User: What is the target, and where does the binder sit?

Model: It is a bacterial ArsR family transcriptional regulator. The site combines a stretch near its N-terminus with neighbouring helices and loops, offering both hydrogen-bonding groups and hydrophobic surface.

User: The target sequence is: MTTPAPWTFLTNHTHVLLCLQRHPGDTLREVATRVGITERAVQRIVRDLEDAGVLTRERQGRRNTYRLQPSTPLRHPLEAHHTVGELLDLLR

The starting minibinder, 89 residues long, is: SLEDEDDDDDEDDEEEDLLISKAMLEKLHEELVRVGKRAAKKDPFIKRLVKAMTLDARLAVDFASPGTKKEVKRNLQNNIEFLEKIANQ

A model of the two together, with the target as the first chain:
């Protein structure tokens, strides 16, 4: 039985994060297949997330793995401070 | 070793991304929150969905760069439209 894809309401940034949280050893091509977008789109999203400090790329042998930094704060609105981890926990 | 700088296949997307400012995305996020509060009053399960959607949008707006702003904008607009339909039921 195949579980339906995650809600389309979430951005692909979050889909990529969920994918890498669950499968940190995936190649970007594998991530693209799971999320259902092009590898180029995944590369752009991963670059966004690396630039923000949400992901750290680590090389293990010939492959890259990605470490999530769930304590990374979301940018501040005046009244709320939320982290990447808070979002991921809601989607558990 | 991501070398996106030499790839011109997506010229249309790049031009639209240059027209999409951070301020525009922030205004869409504010509208999502406003419509979401109205939709959330209809049903407790919608309230939980809206919480996830608004945090997801917060993340996307915070971290989007020129190469991804078009997708983020489209997602925000689609979600606002969806929540408007719920709020008006």
């Amino acid at each position: 039985m195949t579980t339906p894809a995650p809600w389309t309401f979430l951005t692909n940034h979050t889909h990529v994060l969920l994918c890498l949280q669950r499968h940190p050893g995936d190649t970007l091509r594998e991530v693209a297949t799971r999320v259902g977008i092009t590898e180029r789109a995944v590369q752009r999203i991963v670059r966004d997330l690396e630039d923000a400090g949400v992901l750290t790329r680590e090389r293990q042998g010939r492959r890259n793995t990605y470490r999530l930094q769930p304590s990374t704060p979301l940018r501040h609105p005046l009244e709320a401070h939320h982290t990447v981890g808070e979002l991921l926990d809601l989607l558990r | 070793s991501l070398e996106d700088e030499d790839d011109d296949d997506d010229e249309d997307d790049e031009e639209e991304d240059l027209l999409i400012s951070k301020a525009m995305l922030e205004k869409l996020h504010e509208e999502l929150v406003r419509v979401g509060k109205r939709a959330a009053k209809k049903d407790p399960f919608i309230k939980r969905l809206v919480k996830a959607m608004t945090l997801d949008a917060r993340l996307a707006v915070d971290f989007a760069s020129p190469g991804t702003k078009k997708e983020v904008k489209r997602n925000l607009q689609n979600n606002i439209e969806f929540l408007e339909k719920i709020a008006n039921q």

How are variants judged?

Model: Each is compared with the template, the best design so far, from which it is made. All structures and binding changes here are computational predictions, not observations.

User: Predict which way p.Lys27Glu, p.Asp56Glu, p.Thr68Ser and p.Lys73Arg together shift affinity.

Model: Downward; predicted affinity drops sharply, with no reliable bound structure. In the template, binder Asp56 in helix 3 hydrogen-bonds to target Thr11 and Thr14, and binder Thr68, in a loop, to target Asp48. The lysines make no stable contact, so the other two mutations are likelier culprits.

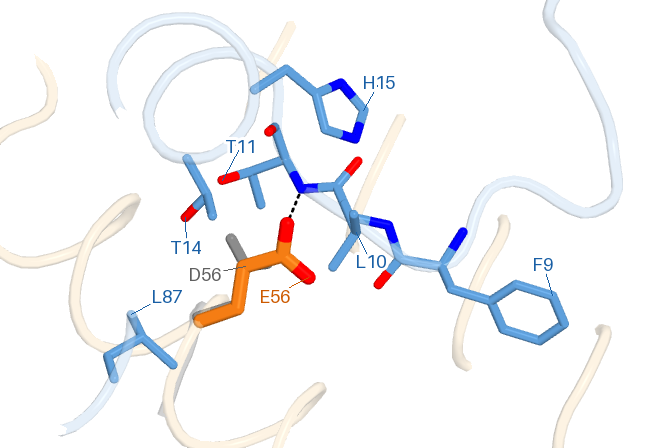
Binder p.Asp56Glu is shown with the old side chain gray, the new one orange, and target residues, including Thr11 and Thr14, blue. Each close-up shows one of several predicted models, with close polar atoms joined by dashes; a bond that most other predictions lack is treated as absent in the text.

User: Is the variant with p.Ala52Val, p.Asp62Val, p.Phe63Lys and p.Val72Arg expected to bind less well than the template?

Model: Yes, far less well in the model, which cannot place it confidently. In helix 3, binder Asp62 originally hydrogen-bonds to the target's Arg75 backbone, and binder Phe63 covers target Ala52, Val54 and Leu74. Lysine plausibly suits that greasy patch poorly, but its effect is not isolated.

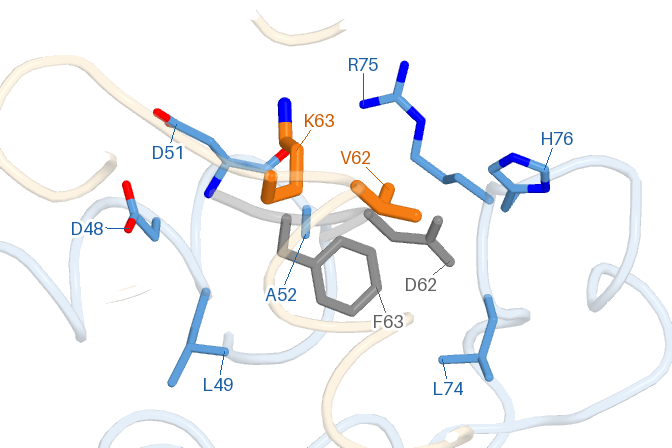
Binder p.Phe63Lys and p.Asp62Val appear with target Ala52, Leu74 and Arg75.

User: Do p.Lys22Arg, p.Phe63Ala, p.Ser65Thr and p.Phe82Val reduce predicted affinity?

Model: Yes, modelled affinity decreases, and the binding geometry is uncertain. Shrinking both phenylalanines may uncover that same patch and target Phe9, while threonine could disturb binder Ser65's hydrogen bond to target Asp48.

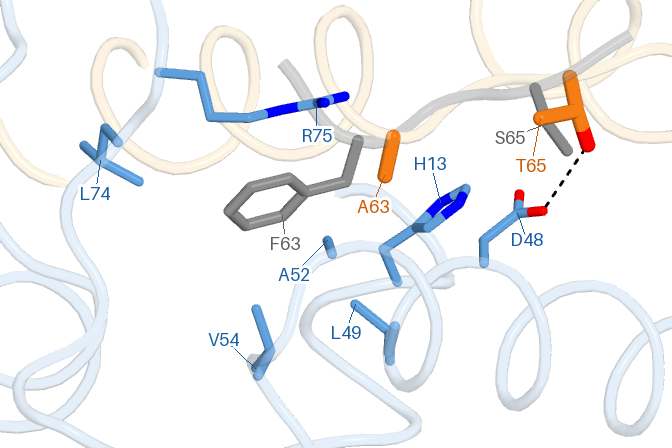
Binder p.Phe63Ala and p.Ser65Thr appear with target Asp48, Ala52 and Val54.

User: Which way does p.Phe82Tyr shift predicted affinity?

Model: Neither; computed affinity is about the same, so the template stays. This helix 4 ring still meets target Phe9 and now reaches Trp7. Elsewhere, binder Arg58 gains contact with target Glu79, while binder Leu59 loses target Leu74, perhaps evening things out.

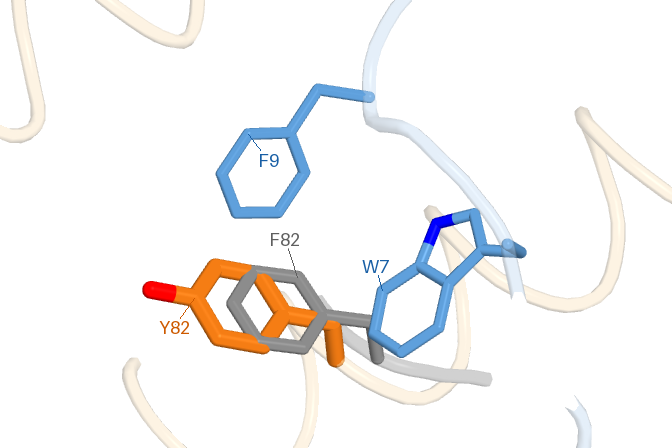
Binder p.Phe82Tyr appears with target Trp7 and Phe9.

User: Is the p.Asp56Tyr variant expected to bind less well?

Model: Yes, predicted binding is much weaker, with no dependable pose. Aspartate nestles against target Leu10, Thr11 and Leu87, where a bulky ring probably cannot fit or reproduce its hydrogen bonds.

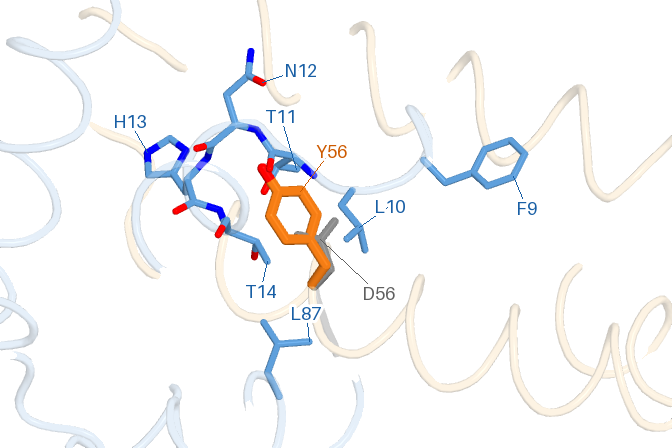
Binder p.Asp56Tyr is overlaid on the earlier design's pose beside target Leu10, Thr11 and Thr14.

User: Do p.Ser1Asn, p.Asp7Trp, p.Leu55Trp and p.Val72Tyr reduce modelled affinity?

Model: Yes, predicted affinity falls steeply, and no clear complex emerges. Binder Leu55 in helix 3 normally rests against target His82, Glu86 and Leu87, and binder Asp7 forms a salt bridge with target Arg40. Crowding or the lost charge could each contribute.

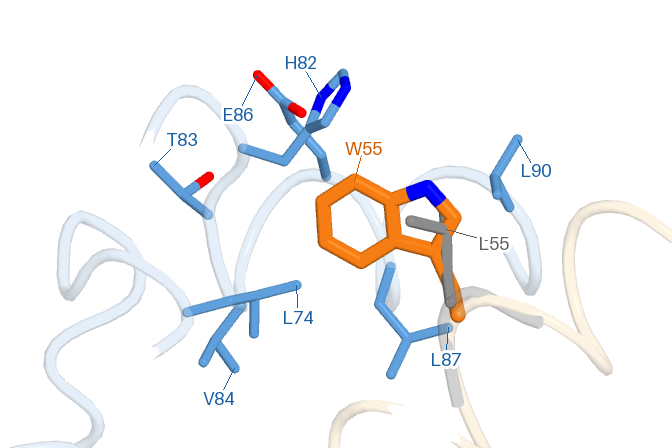
Binder p.Leu55Trp appears with target His82, Glu86 and Leu87.

User: Predict the direction for p.Asp56Glu alone.

Model: Downward; expected affinity drops greatly, and placement is unreliable. Glutamate keeps the charge but adds a methylene, suggesting that the hydrogen bonds to target Thr11 and Thr14 need a short side chain.

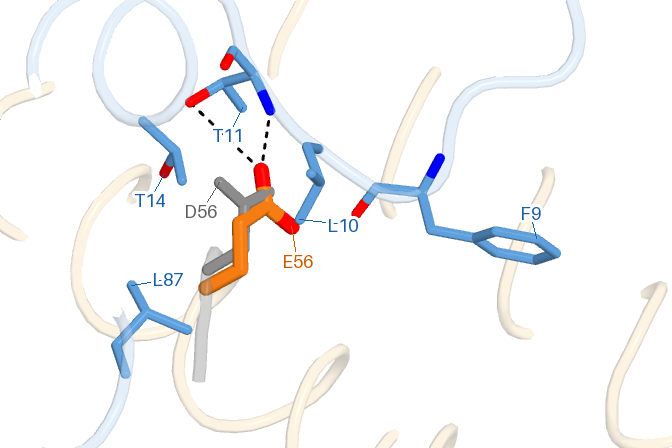
Binder p.Asp56Glu appears with target Leu10, Thr11 and Thr14.

User: Is the variant with p.Leu2Tyr, p.Asp4Glu, p.Leu55Tyr and p.Asp56Thr predicted to bind less well?

Model: Yes, computed binding is far weaker, without a trustworthy structure. Binder Leu2 and Asp4 lack lasting contacts, whereas Leu55 and Asp56 both touch target Leu87. Tyrosine's bulk or threonine's branching might interfere, but this variant cannot separate them.

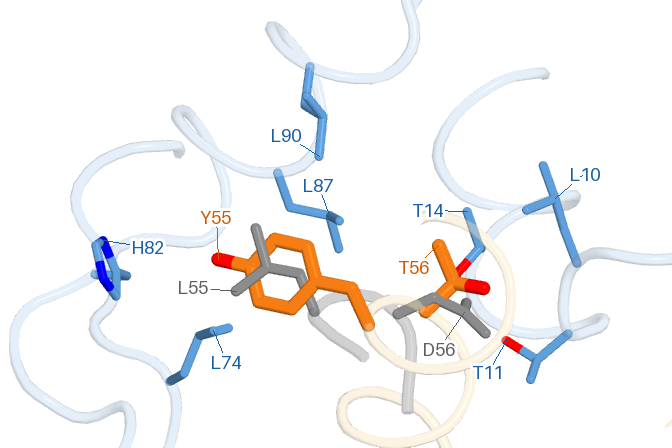
Binder p.Asp56Thr and p.Leu55Tyr appear with target Thr11, Thr14, His82 and Leu87.

User: Do p.Asp56Glu, p.Thr68Ser, p.Glu84Arg and p.Lys85Glu reduce expected affinity?

Model: Yes, modelled affinity plunges, leaving the pose unresolved. The charge reversals affect residues without persistent target contacts. Serine lacks the methyl of binder Thr68, which lies against target His13 and Arg44, but p.Asp56Glu alone already gives a large loss.

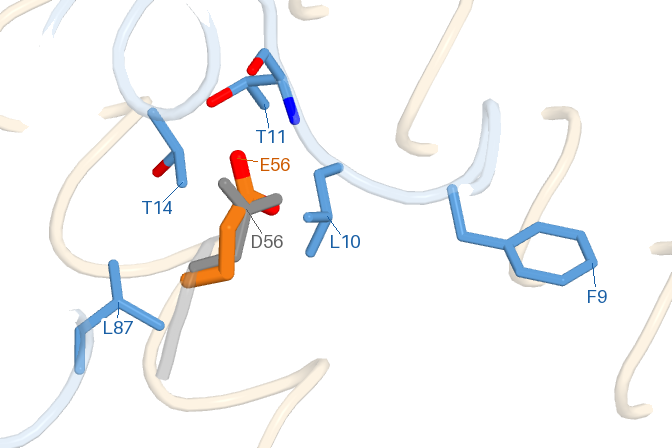
Binder p.Asp56Glu is overlaid on the earlier design's pose beside target Thr11 and Thr14.

User: Predict how p.Leu55Phe shifts affinity.

Model: Downward; predicted affinity falls heavily, with no convincing placement. Both side chains are hydrophobic, so shape probably matters: the surface formed by target His82, Glu86 and Leu87 seems to accept leucine but not a broad ring.

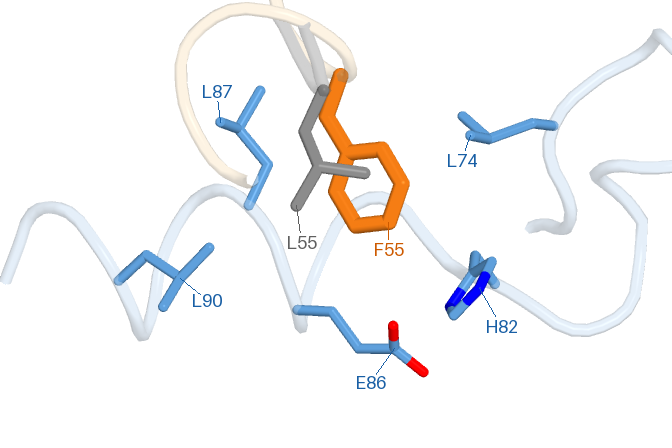
Binder p.Leu55Phe appears with target His82, Glu86 and Leu87.

User: Is the p.Leu59Arg variant expected to bind less well?

Model: Yes, far less well by prediction, and its pose is in doubt. Binder Leu59 in helix 3 sits among target His13, Leu74, Val84 and Leu87. Arginine would presumably bury a charge in this largely nonpolar pocket.

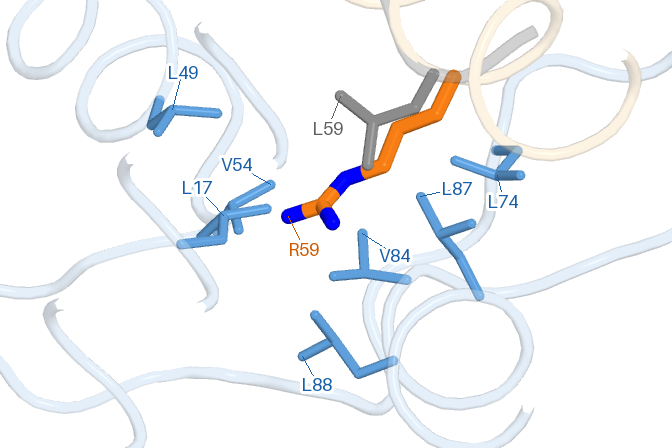
Binder p.Leu59Arg is overlaid on the earlier design's pose beside target Leu74, Val84 and Leu87.

User: Do p.Asp6Ala, p.Ala23Glu, p.Ala60Gly and p.Glu71Gln reduce predicted affinity?

Model: No, computed affinity increases greatly, and this variant becomes the template. In helix 4, binder Glu71 hydrogen-bonds to target Asn12; glutamine instead bonds to that residue's backbone and also touches target Thr11. Its amide can donate hydrogen bonds, unlike a carboxylate, which may help. Binder Gly60 only grazes target Thr11, where alanine makes fuller contact, and binder Asn75 gains a bond to the target's Leu10 backbone. Binder positions 6 and 23 still lack stable contacts, and no single mutation can take the credit.

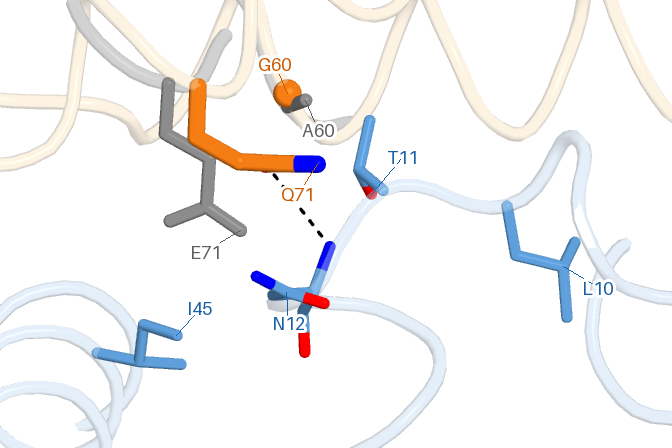
Binder p.Glu71Gln and p.Ala60Gly appear with target Leu10, Thr11 and Asn12.

User: Predict the direction for p.Asp56Leu.

Model: Downward; modelled affinity drops sharply, with no assured binding mode. Leucine resembles aspartate in shape, but its side chain cannot hydrogen-bond to target Thr11 or Thr14, suggesting that polarity matters too.

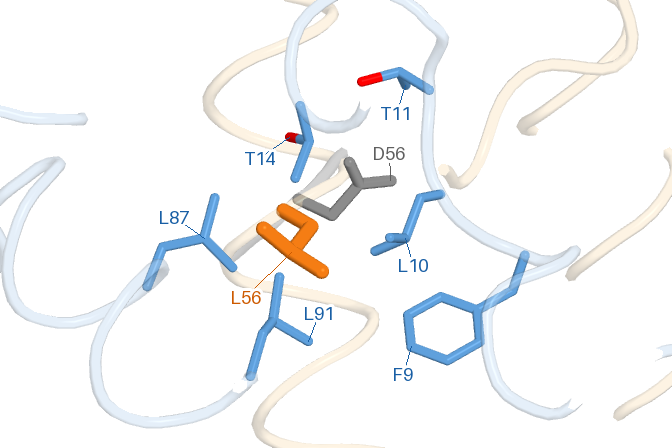
Binder p.Asp56Leu is overlaid on the earlier design's pose beside target Thr11 and Thr14.

User: Is the p.Asp56Ser variant expected to bind less well?

Model: No, it is predicted to bind better and becomes the template. Serine keeps the hydrogen bonds to target Thr11 and Thr14, and its own backbone adds one to Thr11. Binder Ser56 and Leu59 now press against target Thr14, although binder Phe63 loses target Val84. A small, neutral hydroxyl may allow a closer fit at a lower cost of shedding water.

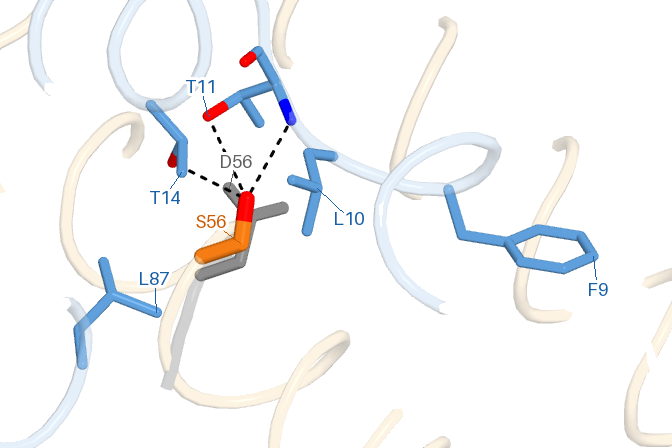
Binder p.Asp56Ser appears with target Leu10, Thr11 and Thr14.

User: Does p.Asn75His reduce computed affinity?

Model: Yes, predicted affinity decreases greatly. Binder Asn75 in helix 4 hydrogen-bonds to the target's Phe9 backbone. Histidine bonds to the target's Leu10 backbone instead and lies against Leu10 and Thr11, while binder Ser56 gains target Leu87. The original bond may matter, but these contacts hardly explain so large a loss.

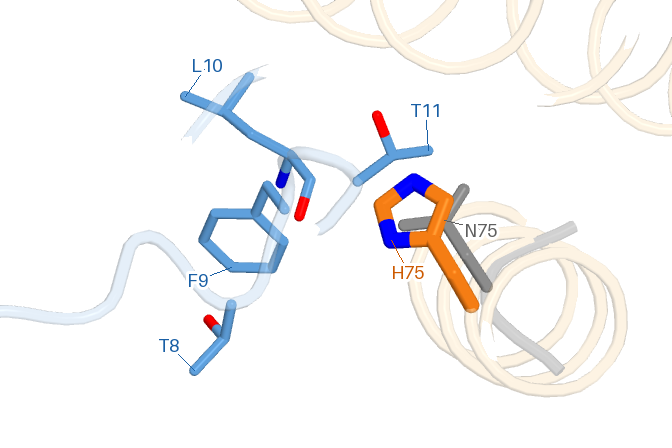
Binder p.Asn75His appears with target Phe9, Leu10 and Thr11.

User: Predict which way p.Ser56Asn shifts affinity.

Model: Downward; expected affinity drops. Asparagine still bonds to target Thr11 and Thr14 and reaches the Phe9 backbone, but the bond from the binder's backbone disappears. Binder Arg48 and Leu49 also lose target Leu90 and Phe9, respectively, so the larger side chain may nudge helix 3 outward.

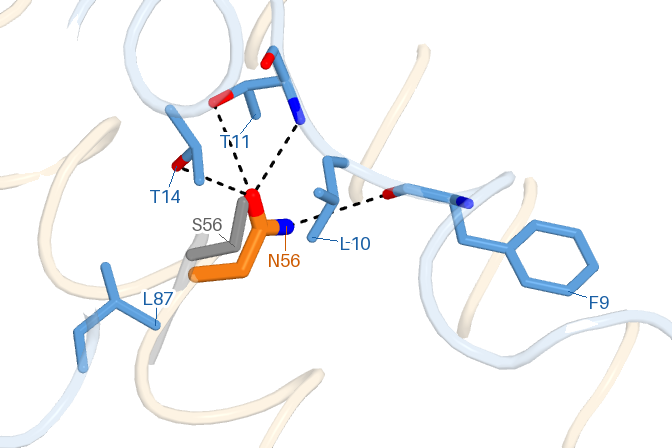
Binder p.Ser56Asn appears with target Phe9, Thr11 and Thr14.

User: Is the variant with p.Leu55Lys, p.Asp62Glu, p.Ser65Thr and p.Gly67Glu predicted to bind less well?

Model: Yes, modelled binding is much weaker, with no settled pose. Lysine may spoil binder Leu55's fit against target Leu87, and threonine may disturb binder Ser65's bond to target Asp48. Binder Asp62 and Gly67 only brush the target in this template, but neither mutation can be ruled out.

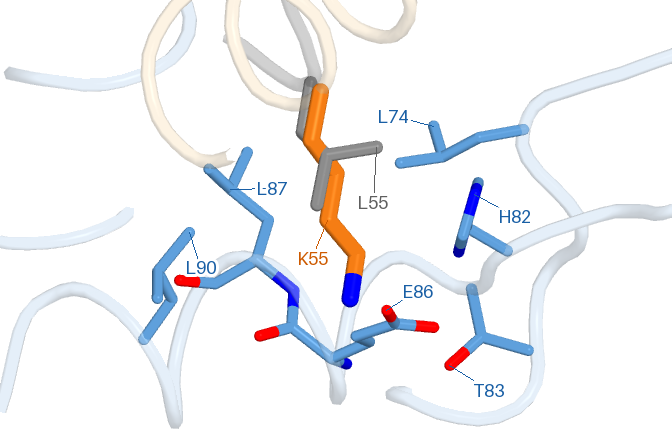
Binder p.Leu55Lys is overlaid on the earlier design's pose beside target His82, Glu86 and Leu87.

User: Which design is best overall?

Model: The one carrying p.Asp6Ala, p.Ala23Glu, p.Asp56Ser, p.Ala60Gly and p.Glu71Gln, predicted to bind far better than the start. Its sequence is: SLEDEADDDDEDDEEEDLLISKEMLEKLHEELVRVGKRAAKKDPFIKRLVKAMTLSARLGVDFASPGTKKQVKRNLQNNIEFLEKIANQ

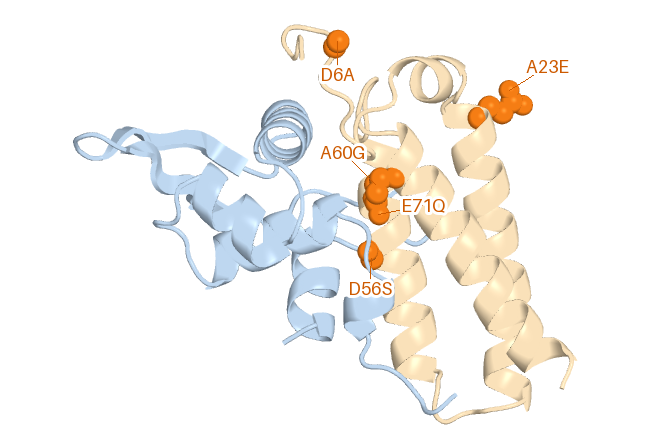
The final complex shows the target in pale blue and the binder in pale orange, with side chains that differ from the start as orange spheres.

User: What does this target want from a binder?

Model: The predictions favor neutral hydrogen-bonding groups along target Phe9 to Thr14: a small serine at binder position 56, asparagine at 75 and possibly glutamine at 71, which appears only alongside Gly60 and two other mutations. They also favor leucines at binder positions 55 and 59, against the surface around target Leu87.

Less directly, the modelled contacts support binder Phe63 on target Ala52 and Val54, binder Ser65 and Thr68 bonding to target Asp48, binder Asn79 bonding to the target's Phe9 backbone, and acidic residues near target Arg44. Phenylalanine and tyrosine serve about equally at binder position 82.

In the binder, the predictions argue against long, bulky or nonpolar side chains at 56, aromatic rings at 55, arginine at 59 and histidine at 75.